Q: The target is a DUF4286 domain-containing protein from a Flammeovirgaceae bacterium: MFVYNITFNVEPPIESEWLKWMKNEHILDILGTQHFTEYRILRLINEHPDASGTTYAVQFTATNIVHVQQYLSNQGTILQNELRAKFGEKVLSFTTLLEEI

The starting nanobody, numbered sequentially like the target, is: QVQLQESGGGLVQAGGSLRLSCAASGYTLSNGLVGWYRQAPGKEREFVAAINSLGFKTYADSVKGRFTISRDNAKNTVYLQMNSLKPEDTAVYYCAARVFTPGPTRYWGQGTQVTVSS

Predicted complex (target, then binder):
């Protein structure tokens, strides 16, 4: 099993709006690409005291790495652009690809 | 050309059950993410449940364990089985389909009213 993990840092003033949009729109769009069989959303609970935002991990499970590669080379760019258009630099993110061993 | 038609709404007493149906024309529902949203008076439309083409199902926290989404591909229909209904479930329920052609497009049904009385 493979995990497409996106780590988000979200500015506090838009955190509620971002979470609502993630759960009602963006995660569903990602699941709608037909590459992933599960998702999880996790909040980092041991932030550094001087952290500027809230950190979340949003994780999508794929049965094969080719599914992740196809997502990233097709619909992934469109969906990443929608996130950036909506929230700009108030939401920062980076991705990691993980394998369940 | 994509049309979604909900049915099965109505009035039910608290603790009761309803099954909503969403039939599609002009689109094969098994090719996309299909789901249900609801909107209560004075509130924003909120996510309820969805099923993708791989059979993965997801639910809003408020309905987990009470609602079940399913699909009948032969009838091109998605169902929402709603059990243990509460007055807080009173809303207009909308079927929605998400497809990529080539960007994401969302199609909505007209809605069906569900009213849960005490």
């Amino acid at each position: 099993m493979f995990v497409y993990n996106i780590t988000f840092n979200v500015e506090p003033p838009i955190e509620s709006e971002w979470l609502k949009w993630m759960k009602n729109e963006h995660i569903l769009d990602i699941l709608g690409t037909q590459h992933f069989t599960e998702y999880r959303i996790l909040r980092l609970i041991n932030e550094h005291p001087d952290a500027s935002g809230t950190t979340y991990a949003v994780q999508f499970t794929a049965t094969n790495i080719v599914h992740v590669q196809q997502y990233l080379s097709n619909q992934g760019t469109i969906l990443q652009n929608e996130l950036r258009a909506k929230f700009g630099e108030k939401v920062l993110s980076f991705t990691t690809l993980l394998e369940e061993i | 050309q994509v049309q979604l038609q909900e049915s099965g709404g109505g009035l039910v007493q608290a603790g009761g059950s309803l099954r909503l149906s969403c039939a599609a024309s002009g689109y094969t529902l098994s090719n996309g993410l299909v789901g249900w949203y609801r909107q209560a008076p004075g509130k924003e439309r909120e996510f309820v449940a969805a099923i993708n083409s791989l059979g993965f199902k997801t639910y809003a926290d408020s309905v987990k364990g009470r609602f079940t989404i399913s699909r009948d591909n032969a009838k091109n229909t998605v169902y929402l089985q709603m059990n243990s209904l509460k007055p807080e479930d009173t809303a207009v329920y909308y079927c929605a389909a998400r497809v990529f052609t080539p960007g994401p497009t969302r199609y909505w049904g007209q809605g069906t009213q569900v009213t849960v009385s005490s």

A: All structures and outcomes here come from computer prediction, and none is a measurement.

Q: The first round makes R98S and F100A in the nanobody's CDR3. R98 forms salt bridges with target E25 and D29 and contacts N24 and L28, while F100 rests against T33, Q75 and L79. What happens?

A: Predicted affinity decreases sharply, and no reliable pose emerges. Two small side chains probably leave too much of this helical surface uncovered, though their effects can't be separated. The starting design remains the reference.

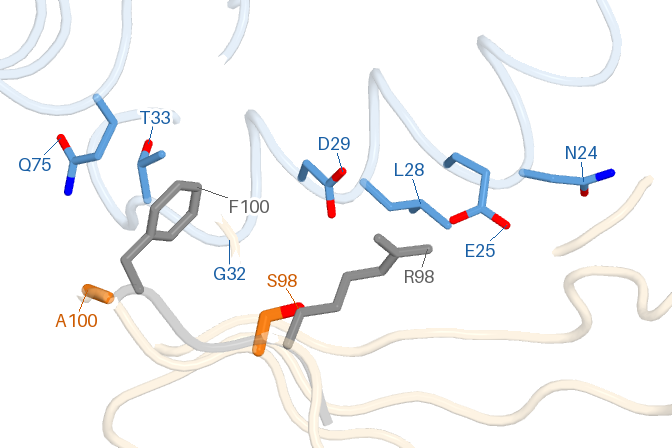
R98S and F100A near target E25, D29 and T33, with old side chains gray, new ones orange and target residues blue. Dashes in these pictures mark polar contacts in a single prediction; the discussion ignores those that don't recur across predictions.

Q: In CDR2, N52 hydrogen-bonds to the target backbone at L31 and F36. What does N52S do?

A: Predicted affinity is essentially unchanged, so N52 stays. The shorter serine makes no lasting contact, which suggests those bonds contribute little.

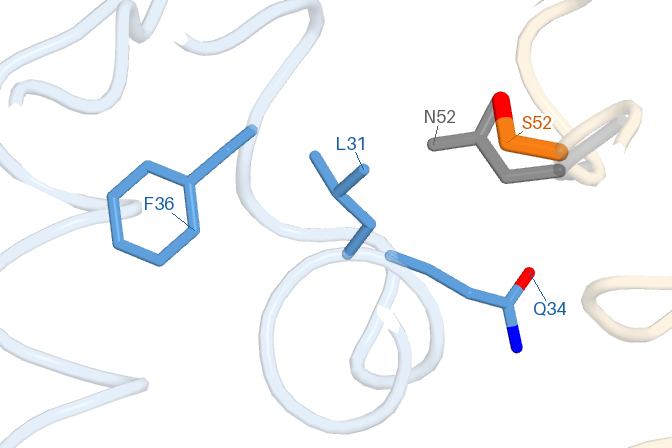
N52S beside target L31, Q34 and F36.

Q: What about F56I with R98Y? F56, in CDR2, lies on target L31, T37, E38 and Y39, and R98 pairs with E25 and D29.

A: The combination is expected to reduce affinity greatly and is dropped. The nanobody has no dependable placement. Losing a broad ring, a positive charge or both could be responsible.

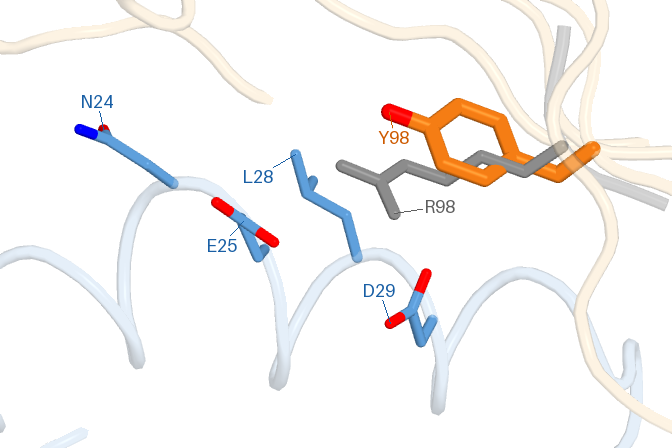
R98Y, one of this round's mutations, near target E25, L28 and D29.

Q: L54 in CDR2 sits against target Q34 and T37. How does L54Q fare?

A: Predicted affinity decreases, and the pose becomes uncertain. Polar glutamine may cover that spot less well than leucine, which is retained.

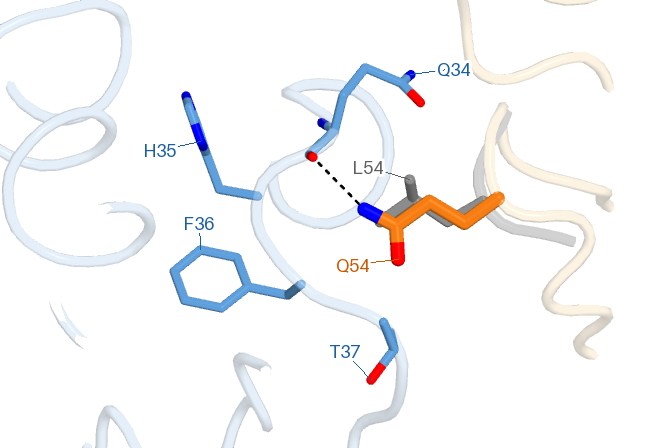
L54Q near target Q34 and T37.

Q: P104 in CDR3 leans on target E82. What follows from P104L?

A: Little change in affinity is expected, and the reference stands. Leucine still touches E82, but the pose shifts: framework Y37 gains a hydrogen bond to target E25, while F47 leaves target L28. The gains and losses may cancel.

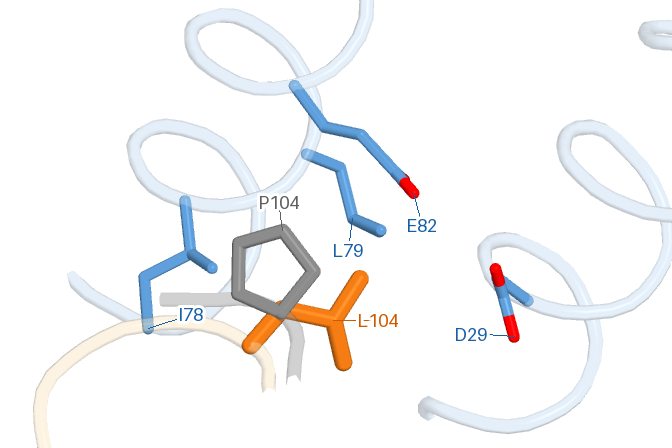
P104L near target L79 and E82, with the old binder laid onto the new pose.

Q: F100Y adds a hydroxyl to the ring that contacts target T33, Q75 and L79. What is the result?

A: Predicted affinity increases greatly, and this design becomes the reference. Y100 hydrogen-bonds to the backbone of target D29 and lies against G32 and T33, while nanobody P102 now meets target I78. The hydroxyl probably anchors the ring to the helix.

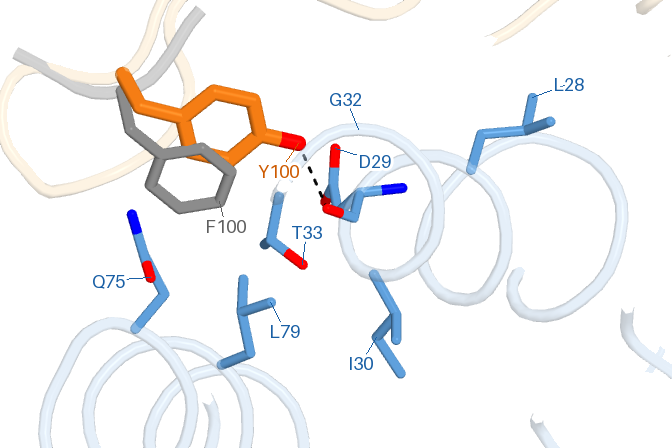
F100Y among target D29, G32 and T33.

Q: In this reference, P104 contacts target D29 and L79. What does P104L do here?

A: This time it is expected to reduce affinity substantially, so proline stays. Leucine reaches target Q75, I78 and L79, but the pose moves and nanobody L33 comes away from target L31 and G32. Proline's rigidity may matter more with Y100 anchoring the loop.

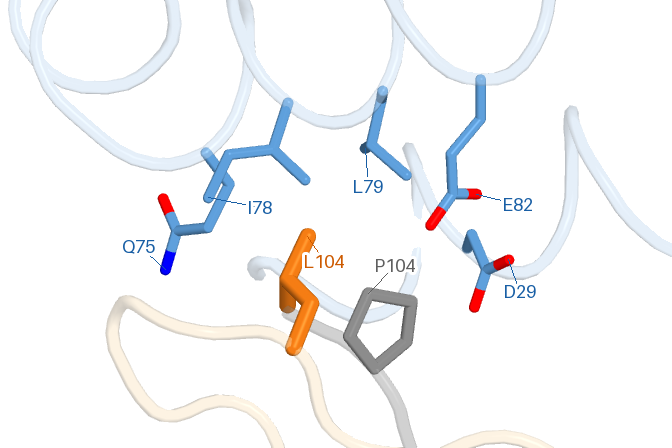
P104L near target D29, Q75, I78 and L79.

Q: The nanobody's G32, in CDR1, only grazes target G32 and Q34. What about G32Y?

A: A large decrease in predicted affinity rules it out. Tyrosine merely brushes Q34. Nanobody S53 gains hydrogen bonds to Q34 and Y37 loses one to target N24, but these contacts don't explain so large a drop.

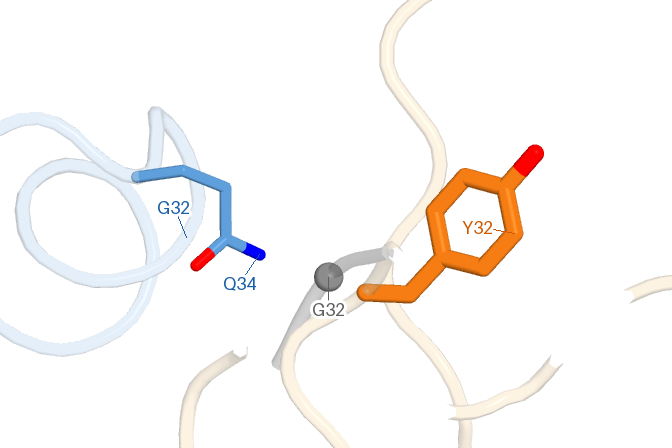
Nanobody G32Y beside target G32 and Q34.

Q: S53 in CDR2 rests on target Q34. How does S53D compare?

A: It is expected to reduce affinity and isn't kept. D53 bonds to Q34 through its backbone and neighboring contacts rearrange, while framework Y37 and F47 lose touch with target N24. The added charge has no evident partner, which may contribute.

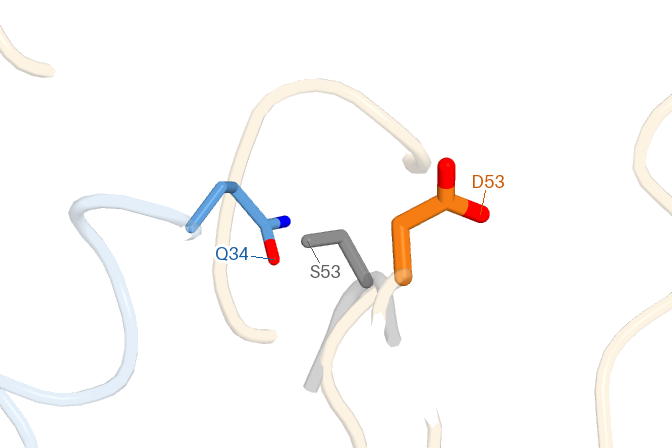
S53D beside target Q34.

Q: The next round combines L33F and R98Y. L33, in CDR1, contacts target L28, L31 and G32, and R98 touches L28 and pairs with E25 and D29. How do they do?

A: Predicted affinity increases, and both enter the reference. F33 keeps leucine's contacts and adds Q34, while Y98 lies on L28 without the salt bridges. Nanobody N52 loses its bonds to the target backbone as S53 gains bonds to Q34. Aromatic rings plausibly cover the target's leucines better, but this round can't credit either mutation alone.

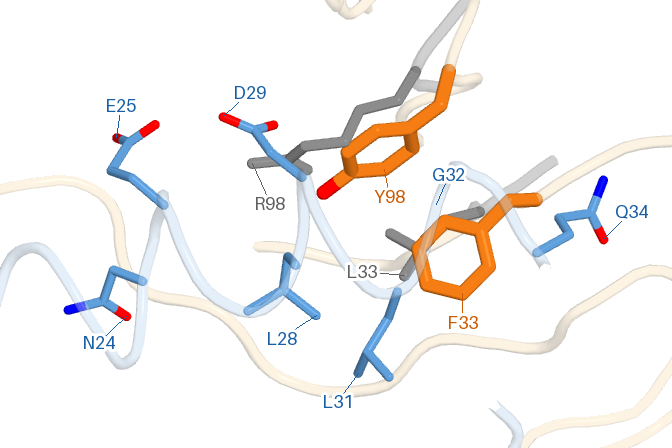
L33F and R98Y around target L28, L31 and G32.

Q: N52 now hardly reaches target Q34 and F36, and P102 in CDR3 sits on I78. What comes of N52R with P102K?

A: Predicted affinity decreases steeply, with no trustworthy pose, and both are discarded. Arginine may crowd the interface, or lysine may suit the hydrophobic I78 and the loop's shape poorly.

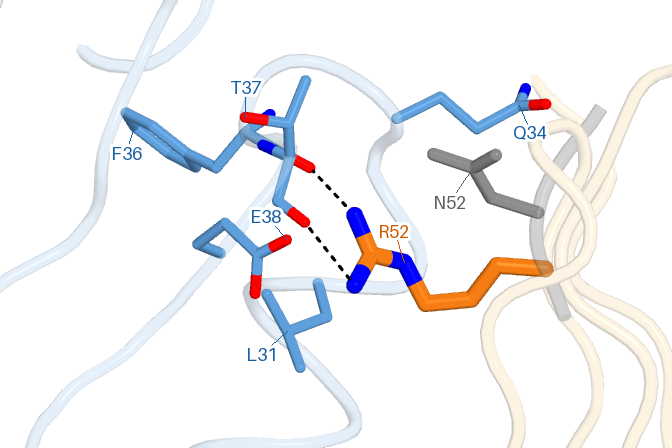
N52R, one of this round's mutations, near target Q34 and F36.

Q: T58 in CDR2 touches target L31 and Y39. What does T58F bring?

A: It is expected to enhance affinity and joins the reference. F58 keeps both contacts and adds target T37. The larger ring probably buries more of the patch formed by leucine and tyrosine.

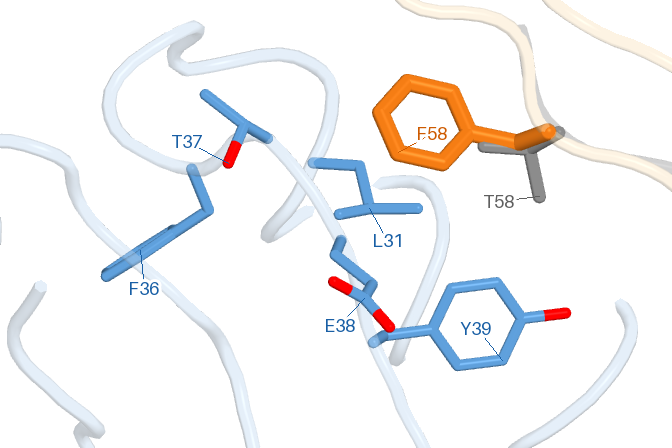
T58F against target L31, T37 and Y39.

Q: R106 in CDR3 forms salt bridges with target E25 and D29 and hydrogen-bonds to the E25 backbone. What happens with R106G?

A: Predicted affinity decreases markedly, so arginine stays. Glycine holds no steady contact, and nanobody Y98 and Y100 lose their respective contacts with target L28 and D29. R106 likely balances the acidic pair and helps hold CDR3 in place.

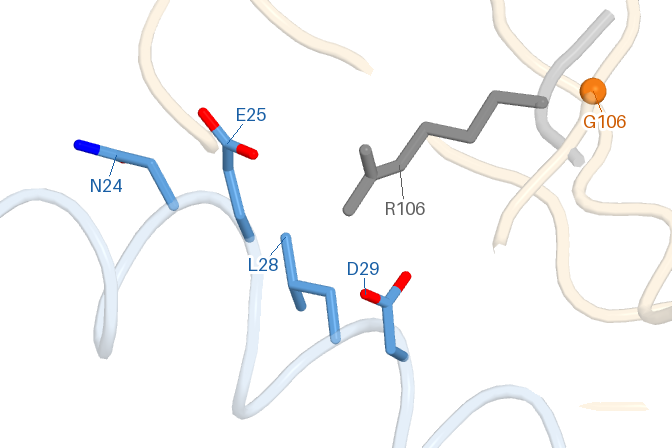
R106G near target E25 and D29.

Q: Nanobody G32 now just brushes target Q34. How does G32Y fare in this reference?

A: Predicted affinity holds about level, and glycine is kept. Tyrosine again scarcely meets Q34, and nanobody Y37 again loses its bond to target N24. The contacts don't reveal why the mutation is tolerated now.

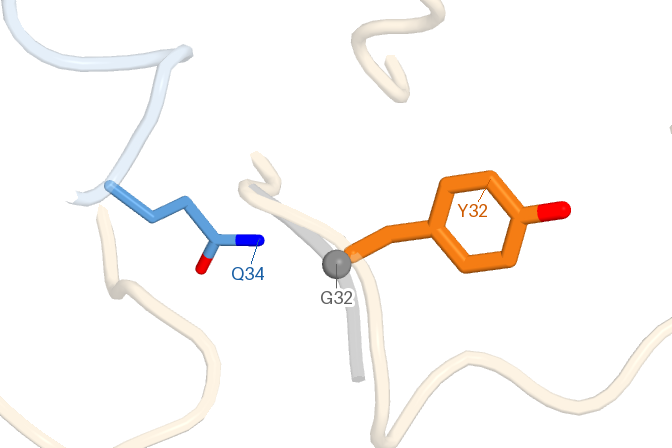
Nanobody G32Y beside target Q34.

Q: What about F33V with Y100E? F33 covers target L28, L31 and G32. Y100 bonds to the backbone of D29 and T33 and touches G32, T33 and Q75.

A: Together they are expected to reduce affinity severely, and neither is adopted. No convincing pose remains. Valine offers less surface and glutamate could be repelled by D29, so either may be at fault.

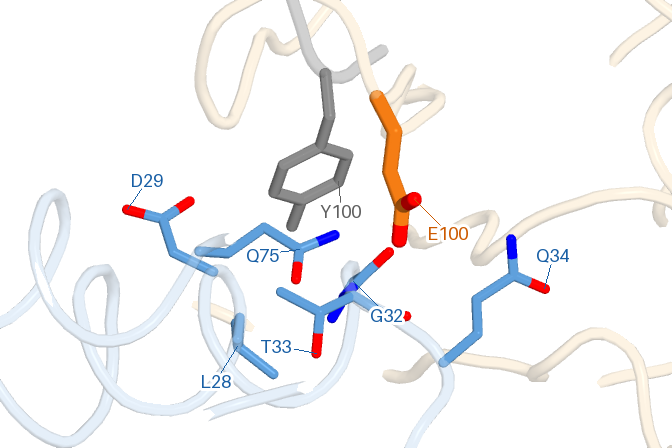
Y100E, one of this round's mutations, near target D29, T33 and Q75.

Q: R106K changes the residue that pairs with target E25 and D29. What does it do?

A: Predicted affinity hardly moves, and the reference stands. Lysine keeps both salt bridges but not the bond to the E25 backbone. Set beside the glycine result, this suggests that a long, positive side chain is what counts.

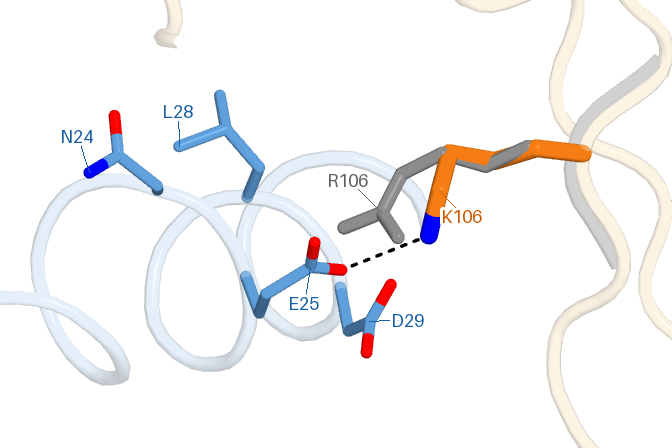
R106K near target E25 and D29.

Q: And S53A together with R106K? S53 bonds to target Q34 through both backbone and side chain, while R106 pairs with E25 and D29.

A: No real change in affinity is expected, so neither is carried forward. A53 keeps the backbone bond, K106 keeps the salt bridges, and nanobody G32 adds a backbone bond to Q34. The serine hydroxyl appears dispensable.

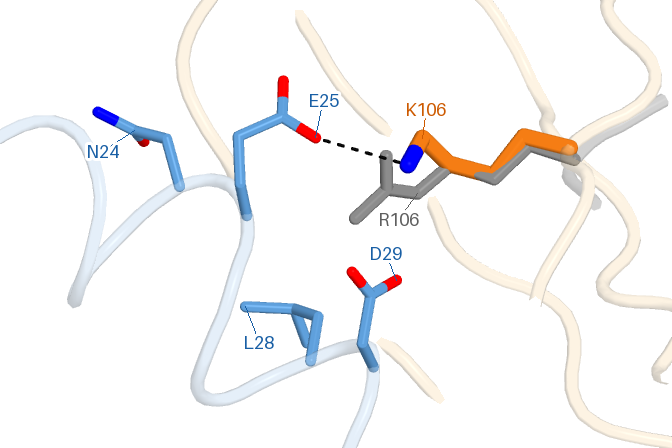
R106K, one of this round's mutations, near target E25 and D29.

Q: Y98 rests on target L28. What happens when Y98R restores the original arginine?

A: Predicted affinity decreases, so tyrosine stays. R98 touches L28 and pairs with D29, but nanobody R106 loses its own bridge to D29 and its bond to the E25 backbone. The arginines may compete for one acidic patch. This single mutation shows that tyrosine is preferred in this reference.

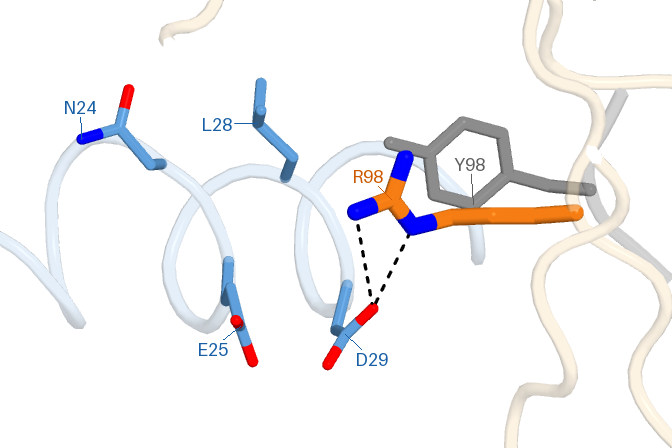
Y98R near target E25, L28 and D29.

Q: Which design is best overall?

A: The one carrying L33F, T58F, R98Y and F100Y. It has a confidently modelled interface and is expected to enhance affinity greatly over the start.

Its sequence is: QVQLQESGGGLVQAGGSLRLSCAASGYTLSNGFVGWYRQAPGKEREFVAAINSLGFKFYADSVKGRFTISRDNAKNTVYLQMNSLKPEDTAVYYCAAYVYTPGPTRYWGQGTQVTVSS

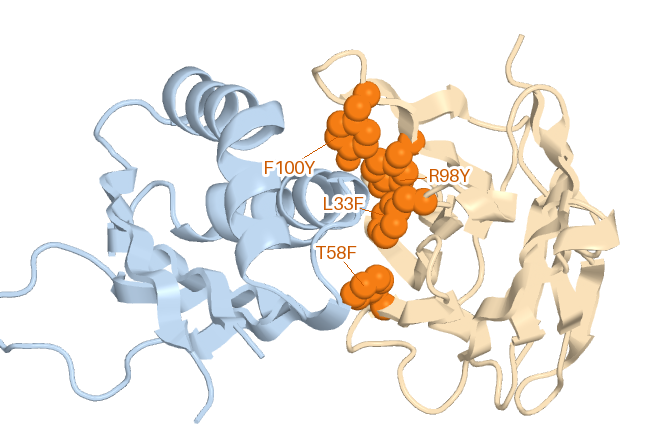
The final complex, with the target pale blue, the nanobody pale orange and side chains that differ from the start as orange spheres.

Q: What does this target want from a binder?

A: The predictions favor aromatic cover over target L28, L31 and Y39, supplied by nanobody F33, F58 and Y98, with F56 alongside on target T37. They favor tyrosine at nanobody position 100, where it can both pack on the helix and hydrogen-bond to its backbone. Target E25 and D29 are best met by one positive side chain at 106, either arginine or lysine. Target Q34 takes backbone hydrogen bonds, with serine or alanine serving at nanobody position 53, and nanobody P102 and P104 sit against target I78 and L79.

The predictions disfavor glycine at 106, a second arginine at 98, aspartate at 53, glutamine at 54, and paired mutations that strip rings from the interface. P104L and G32Y are also best avoided, since each is neutral in one reference and costly in another.